The target is H9Q81_07875, a bacterial UPF0735 protein containing an ACT domain. Its binding site combines an exposed β-strand edge, a neighboring helix and the loops around them.

Target sequence: MNNKYLIVDKNIVPEYFEKVIEARDLIKNGKCTNVSEAVKIVGISRSTYYKYKDSVFLPSDNNIGKKALISMMLEDKSGALSEILNLLSSCECNIITINQNIPINGVASVVISLDVSKATTHIEDILDKLESSKYILSSRLVALG

Starting minibinder, 70 residues long: DDDDDDKTYTLKFPITEKSKKGGVERELNLEFQFTFIAPDEDDLEEALRYLKRNVEEIREWARDRIERLQ

Predicted complex (target, then binder):
């Protein structure tokens, strides 16, 4: 699913892709009441608009293609890891990798890579949930992209 | 008694769980990686026991998770 889309420099795609996005926004924000009006304003055909309207997006439109890398320190206790996995899954994140070091003085270092494209909440809220667990001593977002 | 603690091991375990419920097939895939330093046999045995516990915990979680997906 997340491999369906590419993120590319707009200068290497047909100029009318950007115009499709503009026309869609005009209808969405109510500046235009129909497609005919919107496409006339931005300078594309109705057929071009309908061909691409569900296929081109700005990266900021949603969490498409986003991956997160979260580092955490947790207590070496049975059930601690599964609690973290359940918390992340409750936000509809898909866990891709779990990297764990052997505990030192009862503390384990864990780094988890996530697919957050379908997440039901913002990454900051996910981090807040992790910090609320009694097993987690610290957590931080290492990378989002 | 020397500096033999420079050997770092990373073990990789693909974990796959599959479920077919009501004609719907679901698959959960993830990779668990475990990194440790084991300068002697006692440290190695401890690391392997910890690894076994965590792998079992992750597999049990994955089985429970895939059955809850609808």
């Amino acid at each position: 699913m997340n491999n369906k889309y590419l993120i590319v420099d707009k200068n290497i795609v047909p100029e009318y892709f950007e115009k499709v996005i503009e026309a869609r926004d005009l209808i969405k924000n109510g500046k235009c009441t129909n497609v005919s009006e919107a496409v006339k304003i931005v300078g594309i055909s109705r057929s071009t608009y309908y061909k691409y309207k569900d296929s081109v997006f700005l990266p900021s439109d949603n969490n498409i293609g986003k991956k997160a890398l979260i580092s955490m320190m947790l207590e070496d206790k049975s059930g601690a890891l599964s609690e973290i996995l359940n918390l992340l899954s409750s936000c509809e994140c898909n866990i891709i990798t779990i990297n764990q070091n052997i505990p030192i003085n009862g503390v384990a270092s864990v780094v988890i890579s996530l697919d957050v494209s379908k997440a039901t909440t913002h990454i900051e809220d996910i981090l807040d949930k992790l910090e609320s667990s009694k097993y987690i001593l610290s957590s931080r977002l290492v990378a989002l992209g | 008694d020397d500096d033999d603690d420079d050997k770092t091991y990373t073990l990789k375990f693909p974990i796959t769980e599959k479920s077919k419920k009501g004609g719907v097939e679901r698959e959960l895939n993830l990779e668990f990686q475990f990194t440790f330093i084991a300068p002697d046999e006692d440290d190695l045995e401890e690391a392997l026991r910890y690894l076994k516990r965590n792998v079992e915990e992750i597999r049990e979680w994955a089985r429970d998770r895939i059955e809850r997906l609808q």

The binder's second strand pairs with the target's backbone from Ile96 to Ile102, while its helix lies against target Leu81 and Leu85 and forms salt bridges with target Asp76 and Glu92. All complexes here are modeled, and all binding outcomes are predicted from them rather than measured. Each mutant is built on and compared with the baseline, the best design so far.

The first mutant is Phe32→Arg + Thr35→Asn + Leu44→Ile. Binder Phe32 rests on target Ile98 and Gln100, Thr35 pairs with the target backbone, and Leu44 has no lasting target contact. Predicted affinity falls sharply, and the model cannot place the binder reliably. A charge against nonpolar Ile98 is a plausible cause, though the three substitutions are not separated.

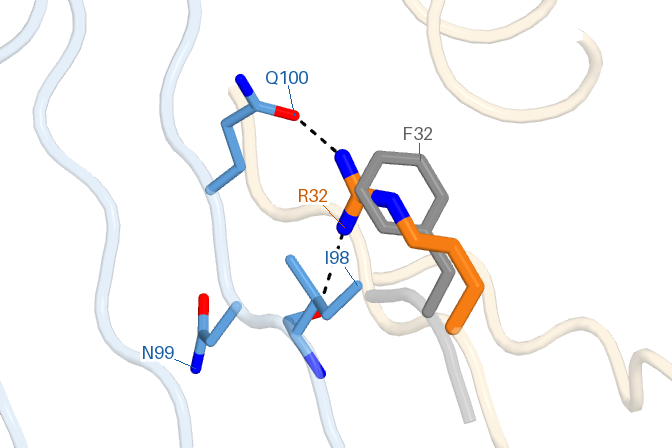
Binder Phe32→Arg beside target Ile98, Asn99 and Gln100, with the old side chain gray, the new one orange and target residues blue. Each close-up shows one of several predicted models, with close polar atoms joined by dashes; the description keeps to bonds found in a majority of the models.

Ile58→Met changes a binder helix residue that nestles against target Leu81 and Ile98. This mutant underperforms in silico and has no dependable bound arrangement. The hydrophobic patch probably suits compact, branched isoleucine better than a longer, flexible chain.

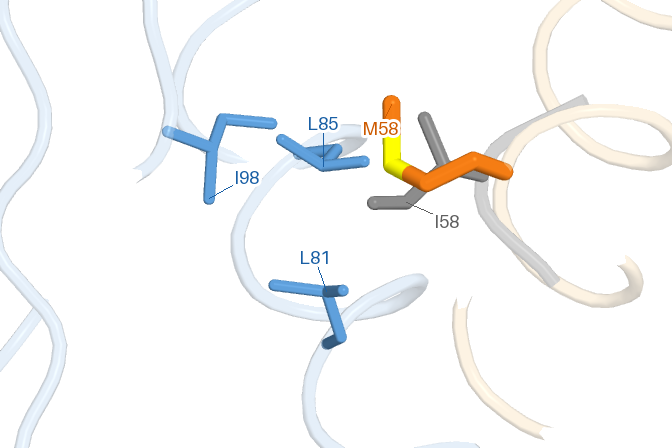
Binder Ile58→Met near target Leu81, Leu85 and Ile98.

In Leu30→Lys + Arg65→Gln + Arg68→Leu, the original leucine touches target Ile95, Arg65 meets target Ser89 and Glu92, and Arg68 only grazes target Asn86. Predicted affinity falls, and the binder's placement becomes uncertain. Losing the Glu92 salt bridge or bringing a charge to Ile95 could each contribute.

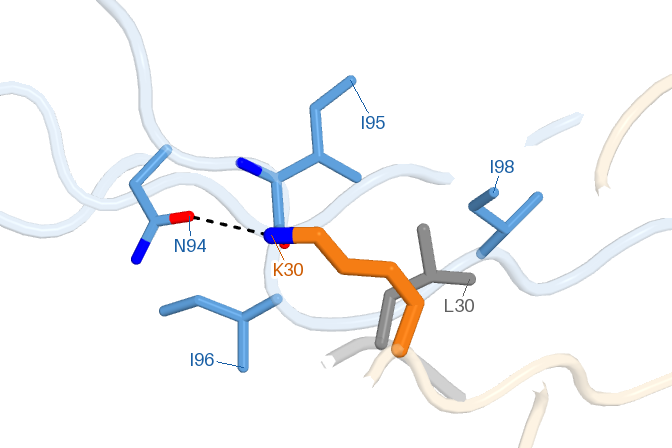
Binder Leu30→Lys with target Asn94, Ile95, Ile96 and Ile98.

Thr35→Val + Tyr50→Lys + Trp61→Phe alters a strand-pairing residue and two aromatics. Binder Tyr50 contacts target Asp76, Gln100 and Pro103, while Trp61 covers target Leu85, Asn86 and Ile95. The mutant underperforms in silico. Lys50 forms a salt bridge with Asp76 and Phe61 keeps the packing, but the aromatics' hydrogen bonds to Gln100 and Asn86 vanish, as does Val35's backbone bond to target Ile102. These losses may outweigh the gains.

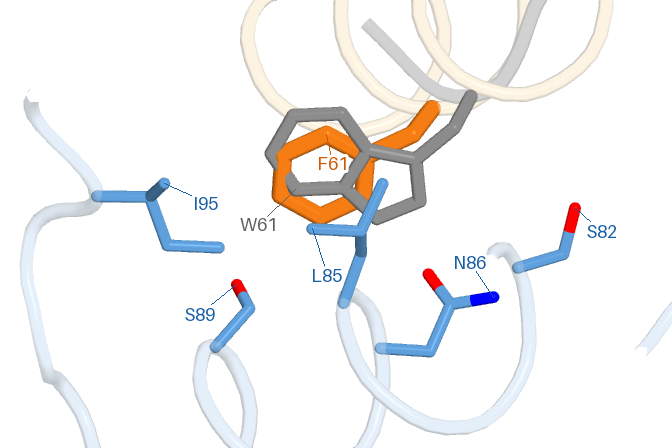
Binder Trp61→Phe against target Leu85, Asn86, Ser89 and Ile95.

Phe32→Leu + Ile58→Leu replaces two binder residues that both lean on target Ile98. Predicted affinity drops, with no well-defined complex. Both new side chains are hydrophobic, which suggests that shape matters here as well as oiliness.

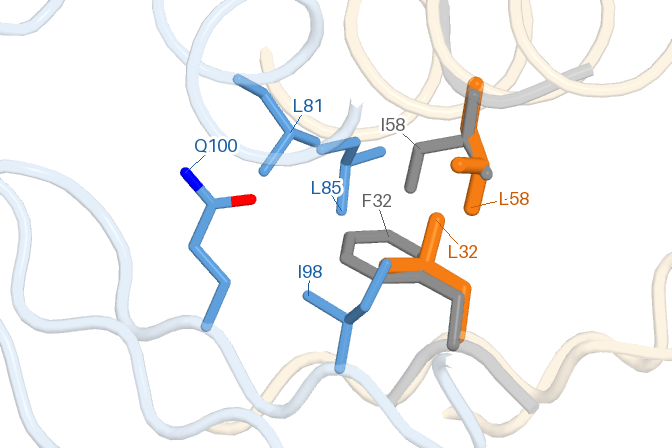
Binder Phe32→Leu + Ile58→Leu around target Leu81, Leu85, Ile98 and Gln100.

Next comes Tyr50→Leu + Trp61→Thr + Arg68→Lys. The tyrosine and tryptophan hydrogen-bond to target Gln100 and Asn86, respectively, and the arginine skims Asn86. The mutant underperforms badly in silico, leaving its contacts unresolved. Removing two broad rings probably sacrifices much of the helix's packing surface.

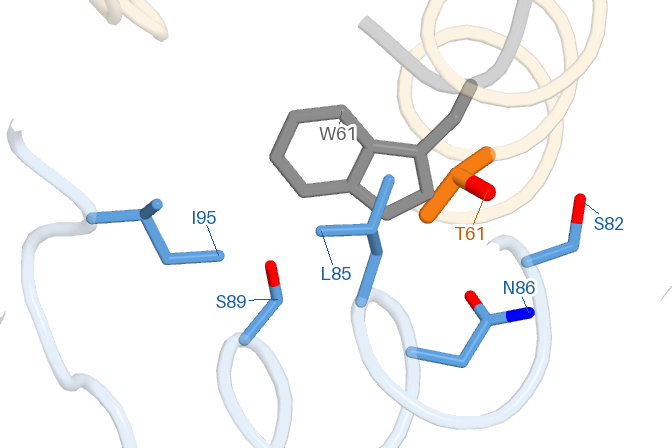
Binder Trp61→Thr facing target Leu85, Asn86, Ser89 and Ile95.

Phe34→Thr + Tyr50→Trp + Trp61→His changes the same helix aromatics along with binder Phe34, which lies on target Gln100 and Ile102. Predicted affinity falls steeply, and no trustworthy complex emerges. Keeping rings at positions 50 and 61 is apparently not enough, although losing Phe34 could also be responsible.

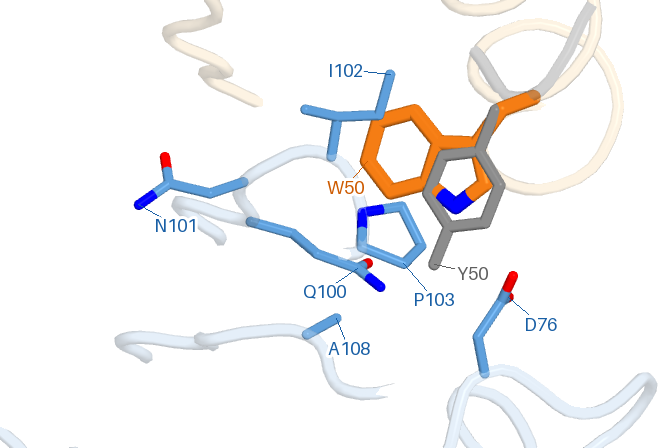
Binder Tyr50→Trp near target Asp76, Gln100, Ile102 and Pro103.

Leu30→Lys + Glu31→Ser + Phe34→Tyr lies wholly in the binder strand. Leu30 touches target Ile95, Glu31 pairs with the backbone of target Ile96 and Ile98, and Phe34 meets target Gln100 and Ile102. The result is a large fall in predicted affinity, without a reliable placement. Lys30 is again a suspect, but serine's weaker strand preference or the added tyrosine hydroxyl may also matter.

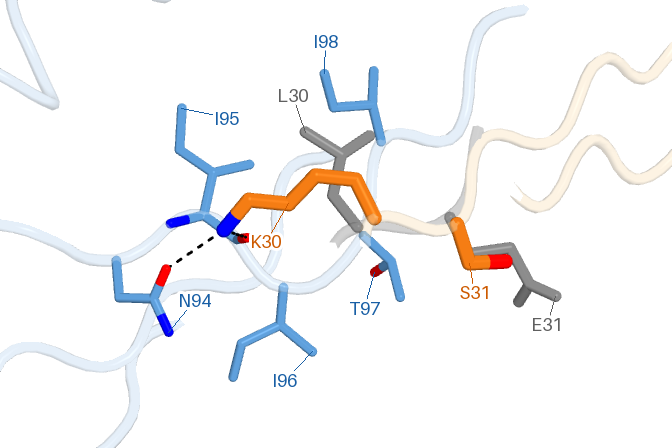
Binder Leu30→Lys + Glu31→Ser along target Asn94 through Ile98.

In Gln33→His + Tyr50→Arg, the glutamine pairs with the target strand and touches its Asn99, while the tyrosine spans target Asp76, Gln100 and Pro103. Predicted affinity is essentially unchanged, so the baseline stays. His33 keeps the pairing and adds a hydrogen bond to Asn99, and Arg50 trades the ring's contacts for a salt bridge with Asp76. Gains and losses may cancel.

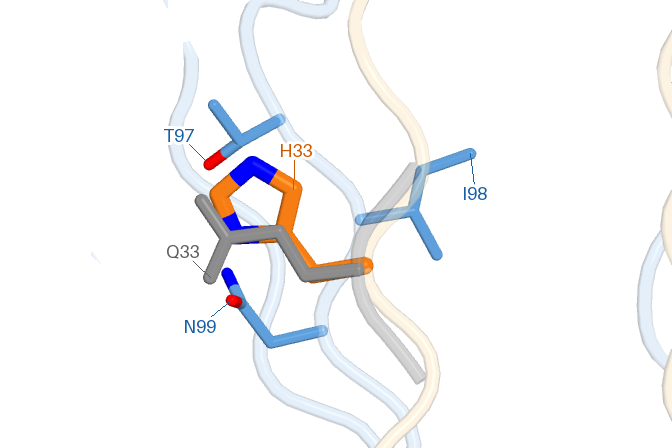
Binder Gln33→His beside target Thr97, Ile98 and Asn99.

Phe32→Ala + Tyr50→Arg + Arg53→Val changes the ring on target Ile98, the ring on target Pro103 and the salt-bridge partner of target Asp76. This mutant underperforms by a wide margin in silico and cannot be positioned with confidence. Since Arg50 is tolerated alongside His33, the lost Phe32 packing or Arg53 charge is the likelier cause.

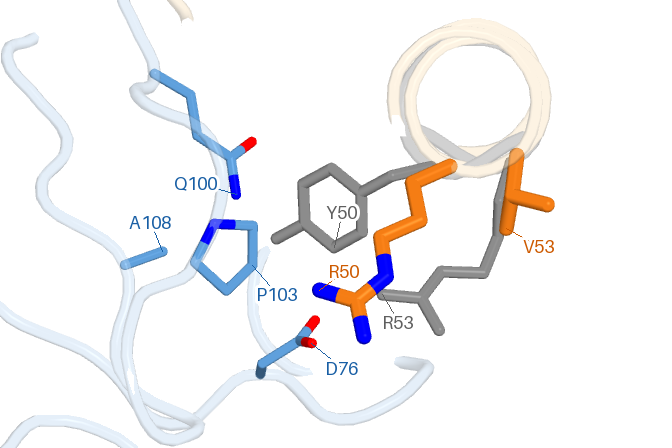
Binder Tyr50→Arg + Arg53→Val near target Asp76, Gln100 and Pro103.

Phe32→Val + Tyr50→Lys replaces two binder rings that share target Gln100 as a neighbor. Predicted affinity falls, and the bound geometry is unclear. Valine suits a strand but may be too short to replace phenylalanine, while lysine lacks tyrosine's flat face.

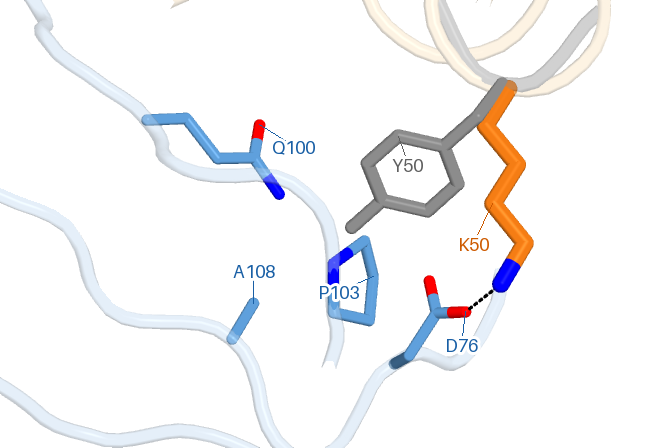
Binder Tyr50→Lys with target Asp76, Gln100, Pro103 and Ala108.

Glu57→Phe acts on a binder residue that hydrogen-bonds to the backbone of target Gly79 and Ser82 and to the Ser82 side chain. The mutant underperforms in silico, with no settled placement. A carboxylate suits the exposed backbone NH groups at the start of a helix, and a phenyl ring presumably leaves them unsatisfied.

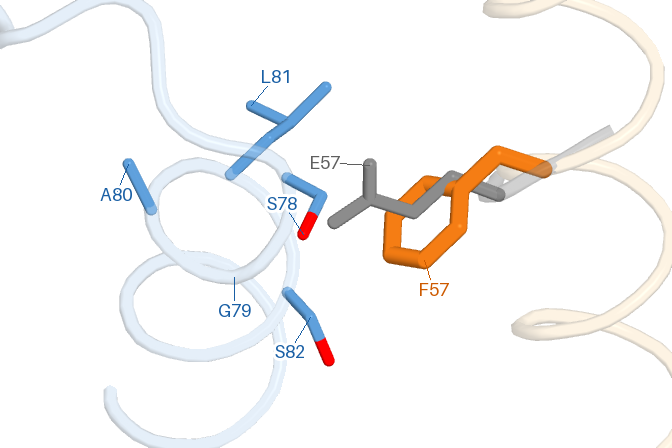
Binder Glu57→Phe next to target Ser78 through Ser82.

Thr35→Asn now appears alone, at a position whose backbone bonds to target Gln100 and Ile102. Predicted affinity rises, and this mutant becomes the baseline. Asn35 preserves the pairing, adds hydrogen bonds to target Asn99, Asn101 and the Gln100 backbone, and rests against Asn101. Its amide seems to reach polar partners that threonine cannot. In the first mutant, the accompanying substitutions evidently mask this benefit.

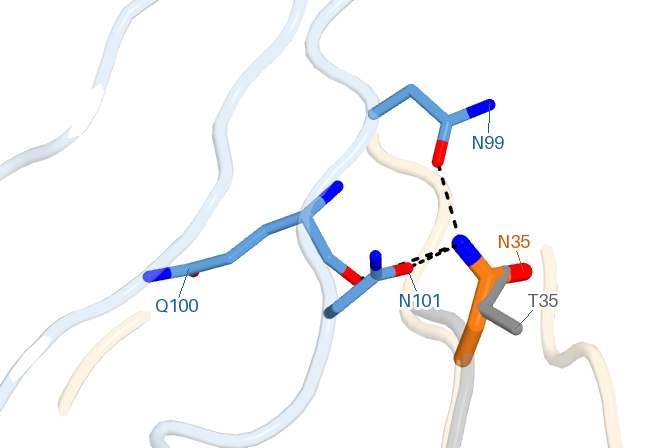
Binder Thr35→Asn beside target Asn99, Gln100 and Asn101.

With Asn35 in place, Phe34→Trp + Arg53→Glu changes the ring on target Gln100 and Ile102 and the arginine paired with target Asp76. Predicted affinity plunges, and the model finds no convincing complex. Glutamate would be expected to repel Asp76, and tryptophan may crowd the strand.

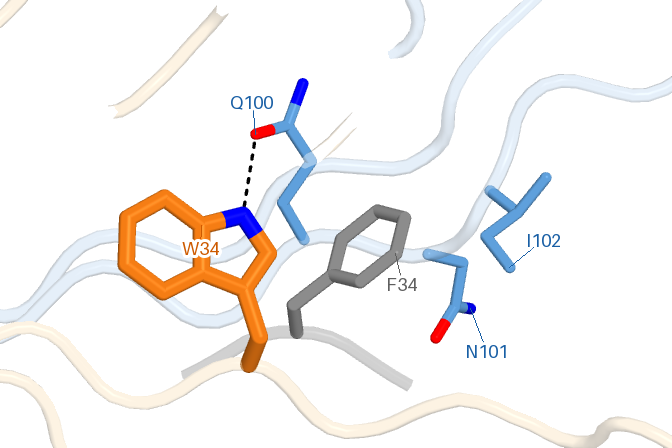
Binder Phe34→Trp against target Gln100, Asn101 and Ile102.

Phe32→Leu + Phe34→Leu swaps the strand rings that together cover target Ile98, Gln100 and Ile102. The mutant strongly underperforms in silico. Leu32 keeps Ile98 but loses Gln100, while Leu34 touches target Gln100 through Ile102. Binder Asn35 and Tyr50 also lose packing against target Asn101 and Asp76, respectively. These modest shifts only partly explain so large a fall; the rings may simply fill the space better.

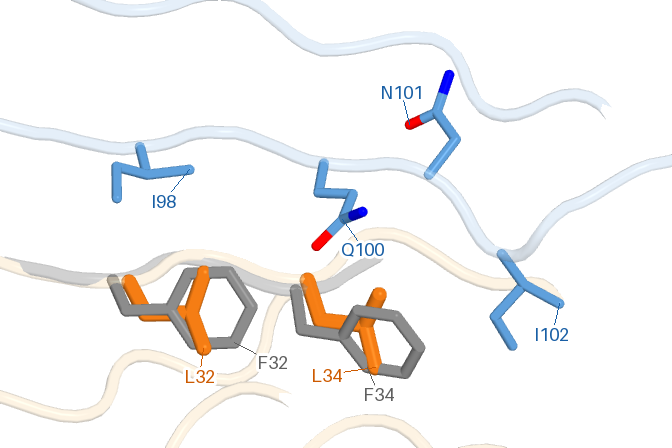
Binder Phe32→Leu + Phe34→Leu along target Ile98, Gln100, Asn101 and Ile102.

In Leu30→Val + Asp40→Ser + Arg68→Thr, only the leucine has a steady partner in the baseline, target Ile95. This mutant outperforms in silico, and all three substitutions carry forward. Val30 touches both Ile95 and target Ile98, while Ser40 and Thr68 make no persistent contact. Binder Trp61 shifts its hydrogen bond from target Asn86 to Ser89, and Glu57 loses its bond to the target Ser82 side chain. Valine's packing and strand preference offer a likely explanation, but its effect is not isolated.

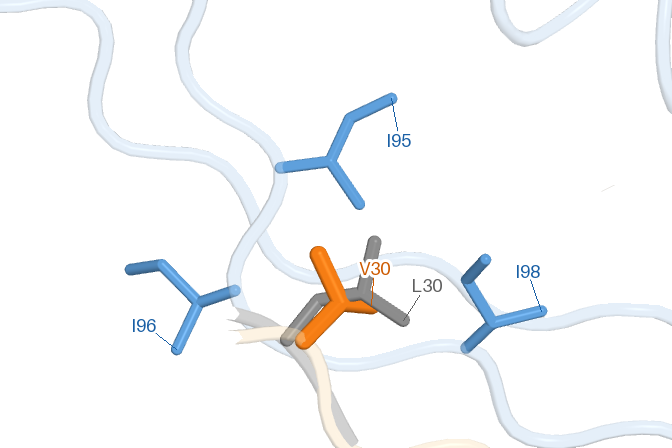
Binder Leu30→Val near target Ile95, Ile96 and Ile98.

Glu31→Thr + Glu46→Tyr replaces one glutamate that pairs with the backbone of target Ile96 and Ile98 and another, in the binder helix, without a regular target partner. Predicted affinity rises, and both substitutions join the baseline. Thr31 keeps the pairing and leans on target Thr97, while Tyr46 hydrogen-bonds to target Asp76 and covers target Ile102 and Pro103. Binder Asn35 gives up some contacts, and Asn54 loses its bond to target Gln100. The broader interface probably compensates, though either substitution could supply the gain.

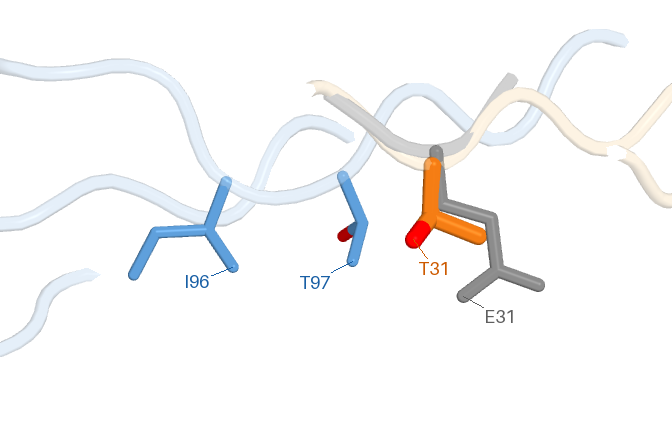
Binder Glu31→Thr across from target Ile96 and Thr97.

Arg26→Val + Tyr50→Val + Asn54→Asp involves an arginine with no stable target contact, the tyrosine on target Asp76, Gln100 and Pro103, and an asparagine touching target Leu81. Predicted affinity holds about level, and the baseline is retained. Val50 keeps only Pro103, but Asp54 hydrogen-bonds to Gln100 and binder Asn35 regains its lost contacts. With Tyr46 nearby, the ring at position 50 may be less necessary.

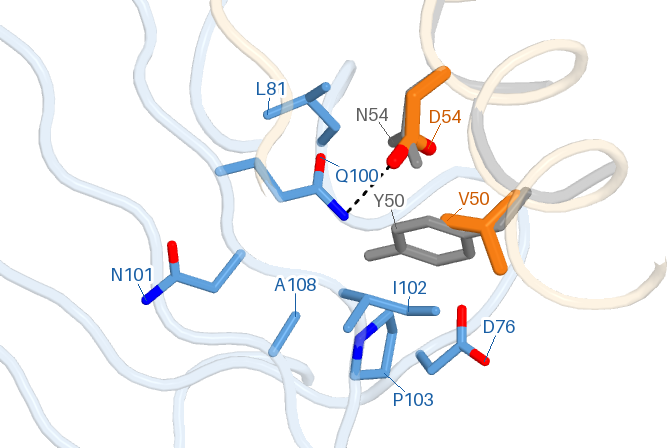
Binder Tyr50→Val + Asn54→Asp among target Asp76, Leu81, Gln100 and Pro103.

Leu44→Ile + Asn54→Asp changes the same neighbor of target Leu81 together with a helix leucine that has no steady target contact. The mutant underperforms in silico. Asp54 again bonds to target Gln100, and binder Tyr50 gains a bond to target Asp76, but Tyr46 loses its hold on Asp76 and target Pro103, and Thr31 leaves target Thr97. Ile44 remains off the interface and might shift the helix indirectly, although a cost from Asp54 cannot be excluded.

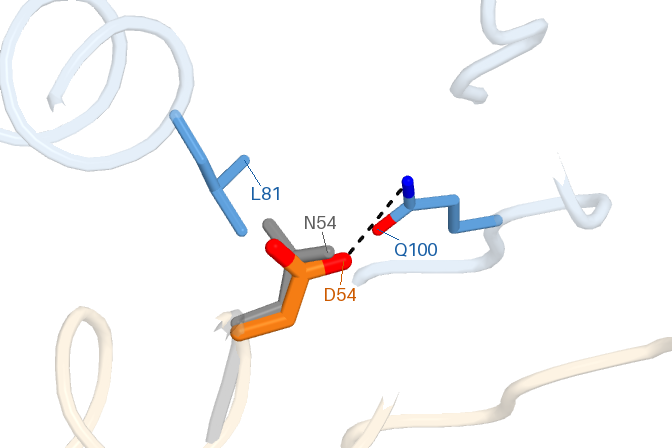
Binder Asn54→Asp beside target Leu81 and Gln100.

The best design overall carries Leu30→Val + Glu31→Thr + Thr35→Asn + Asp40→Ser + Glu46→Tyr + Arg68→Thr. It far outperforms the starting design in silico, and its interface is modeled with confidence.

Final sequence: DDDDDDKTYTLKFPITEKSKKGGVERELNVTFQFNFIAPSEDDLEYALRYLKRNVEEIREWARDRIETLQ

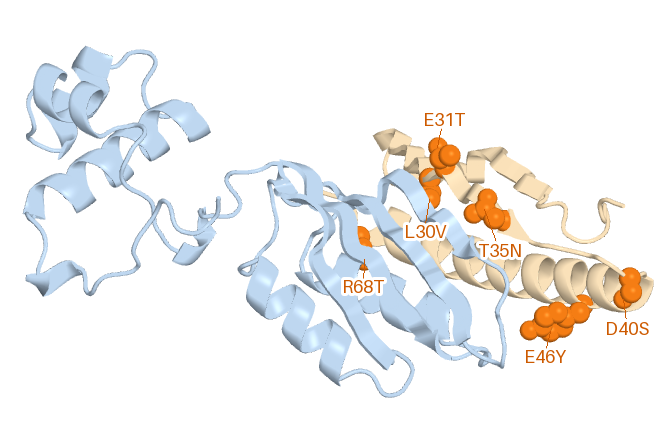
The whole final complex, with the target pale blue, the binder pale orange and side chains that differ from the start as orange spheres.

For this target, the predictions favor a binder strand that pairs with the target's edge through positions 31, 33 and 35. Neutral polar side chains suit that face: threonine at 31 beside target Thr97, glutamine or perhaps histidine at 33, and asparagine at 35 reaching target Asn99 and Asn101. Asn35 is the only gain demonstrated on its own. On the other face, the preferred pattern is valine at 30 and phenylalanines at 32 and 34, which join the unvaried Phe36 in covering target Ile95, Ile98 and Ile102.

On the binder helix, the models favor Ile58 and Trp61 over the target's hydrophobic patch, Glu57 at the start of the target helix, and Arg53 and Arg65 opposite target Asp76 and Glu92. Tyr46 extends the interface along the target's Ile102–Pro103 loop, while Tyr50 appears replaceable in some combinations. The predictions disfavor methionine at 58 and phenylalanine at 57 directly. With less certainty, because the substitutions come in groups, they also argue against charges at 30 or 32, resizing the rings at 32, 34 or 61, and removing the arginines that meet the target's acidic residues.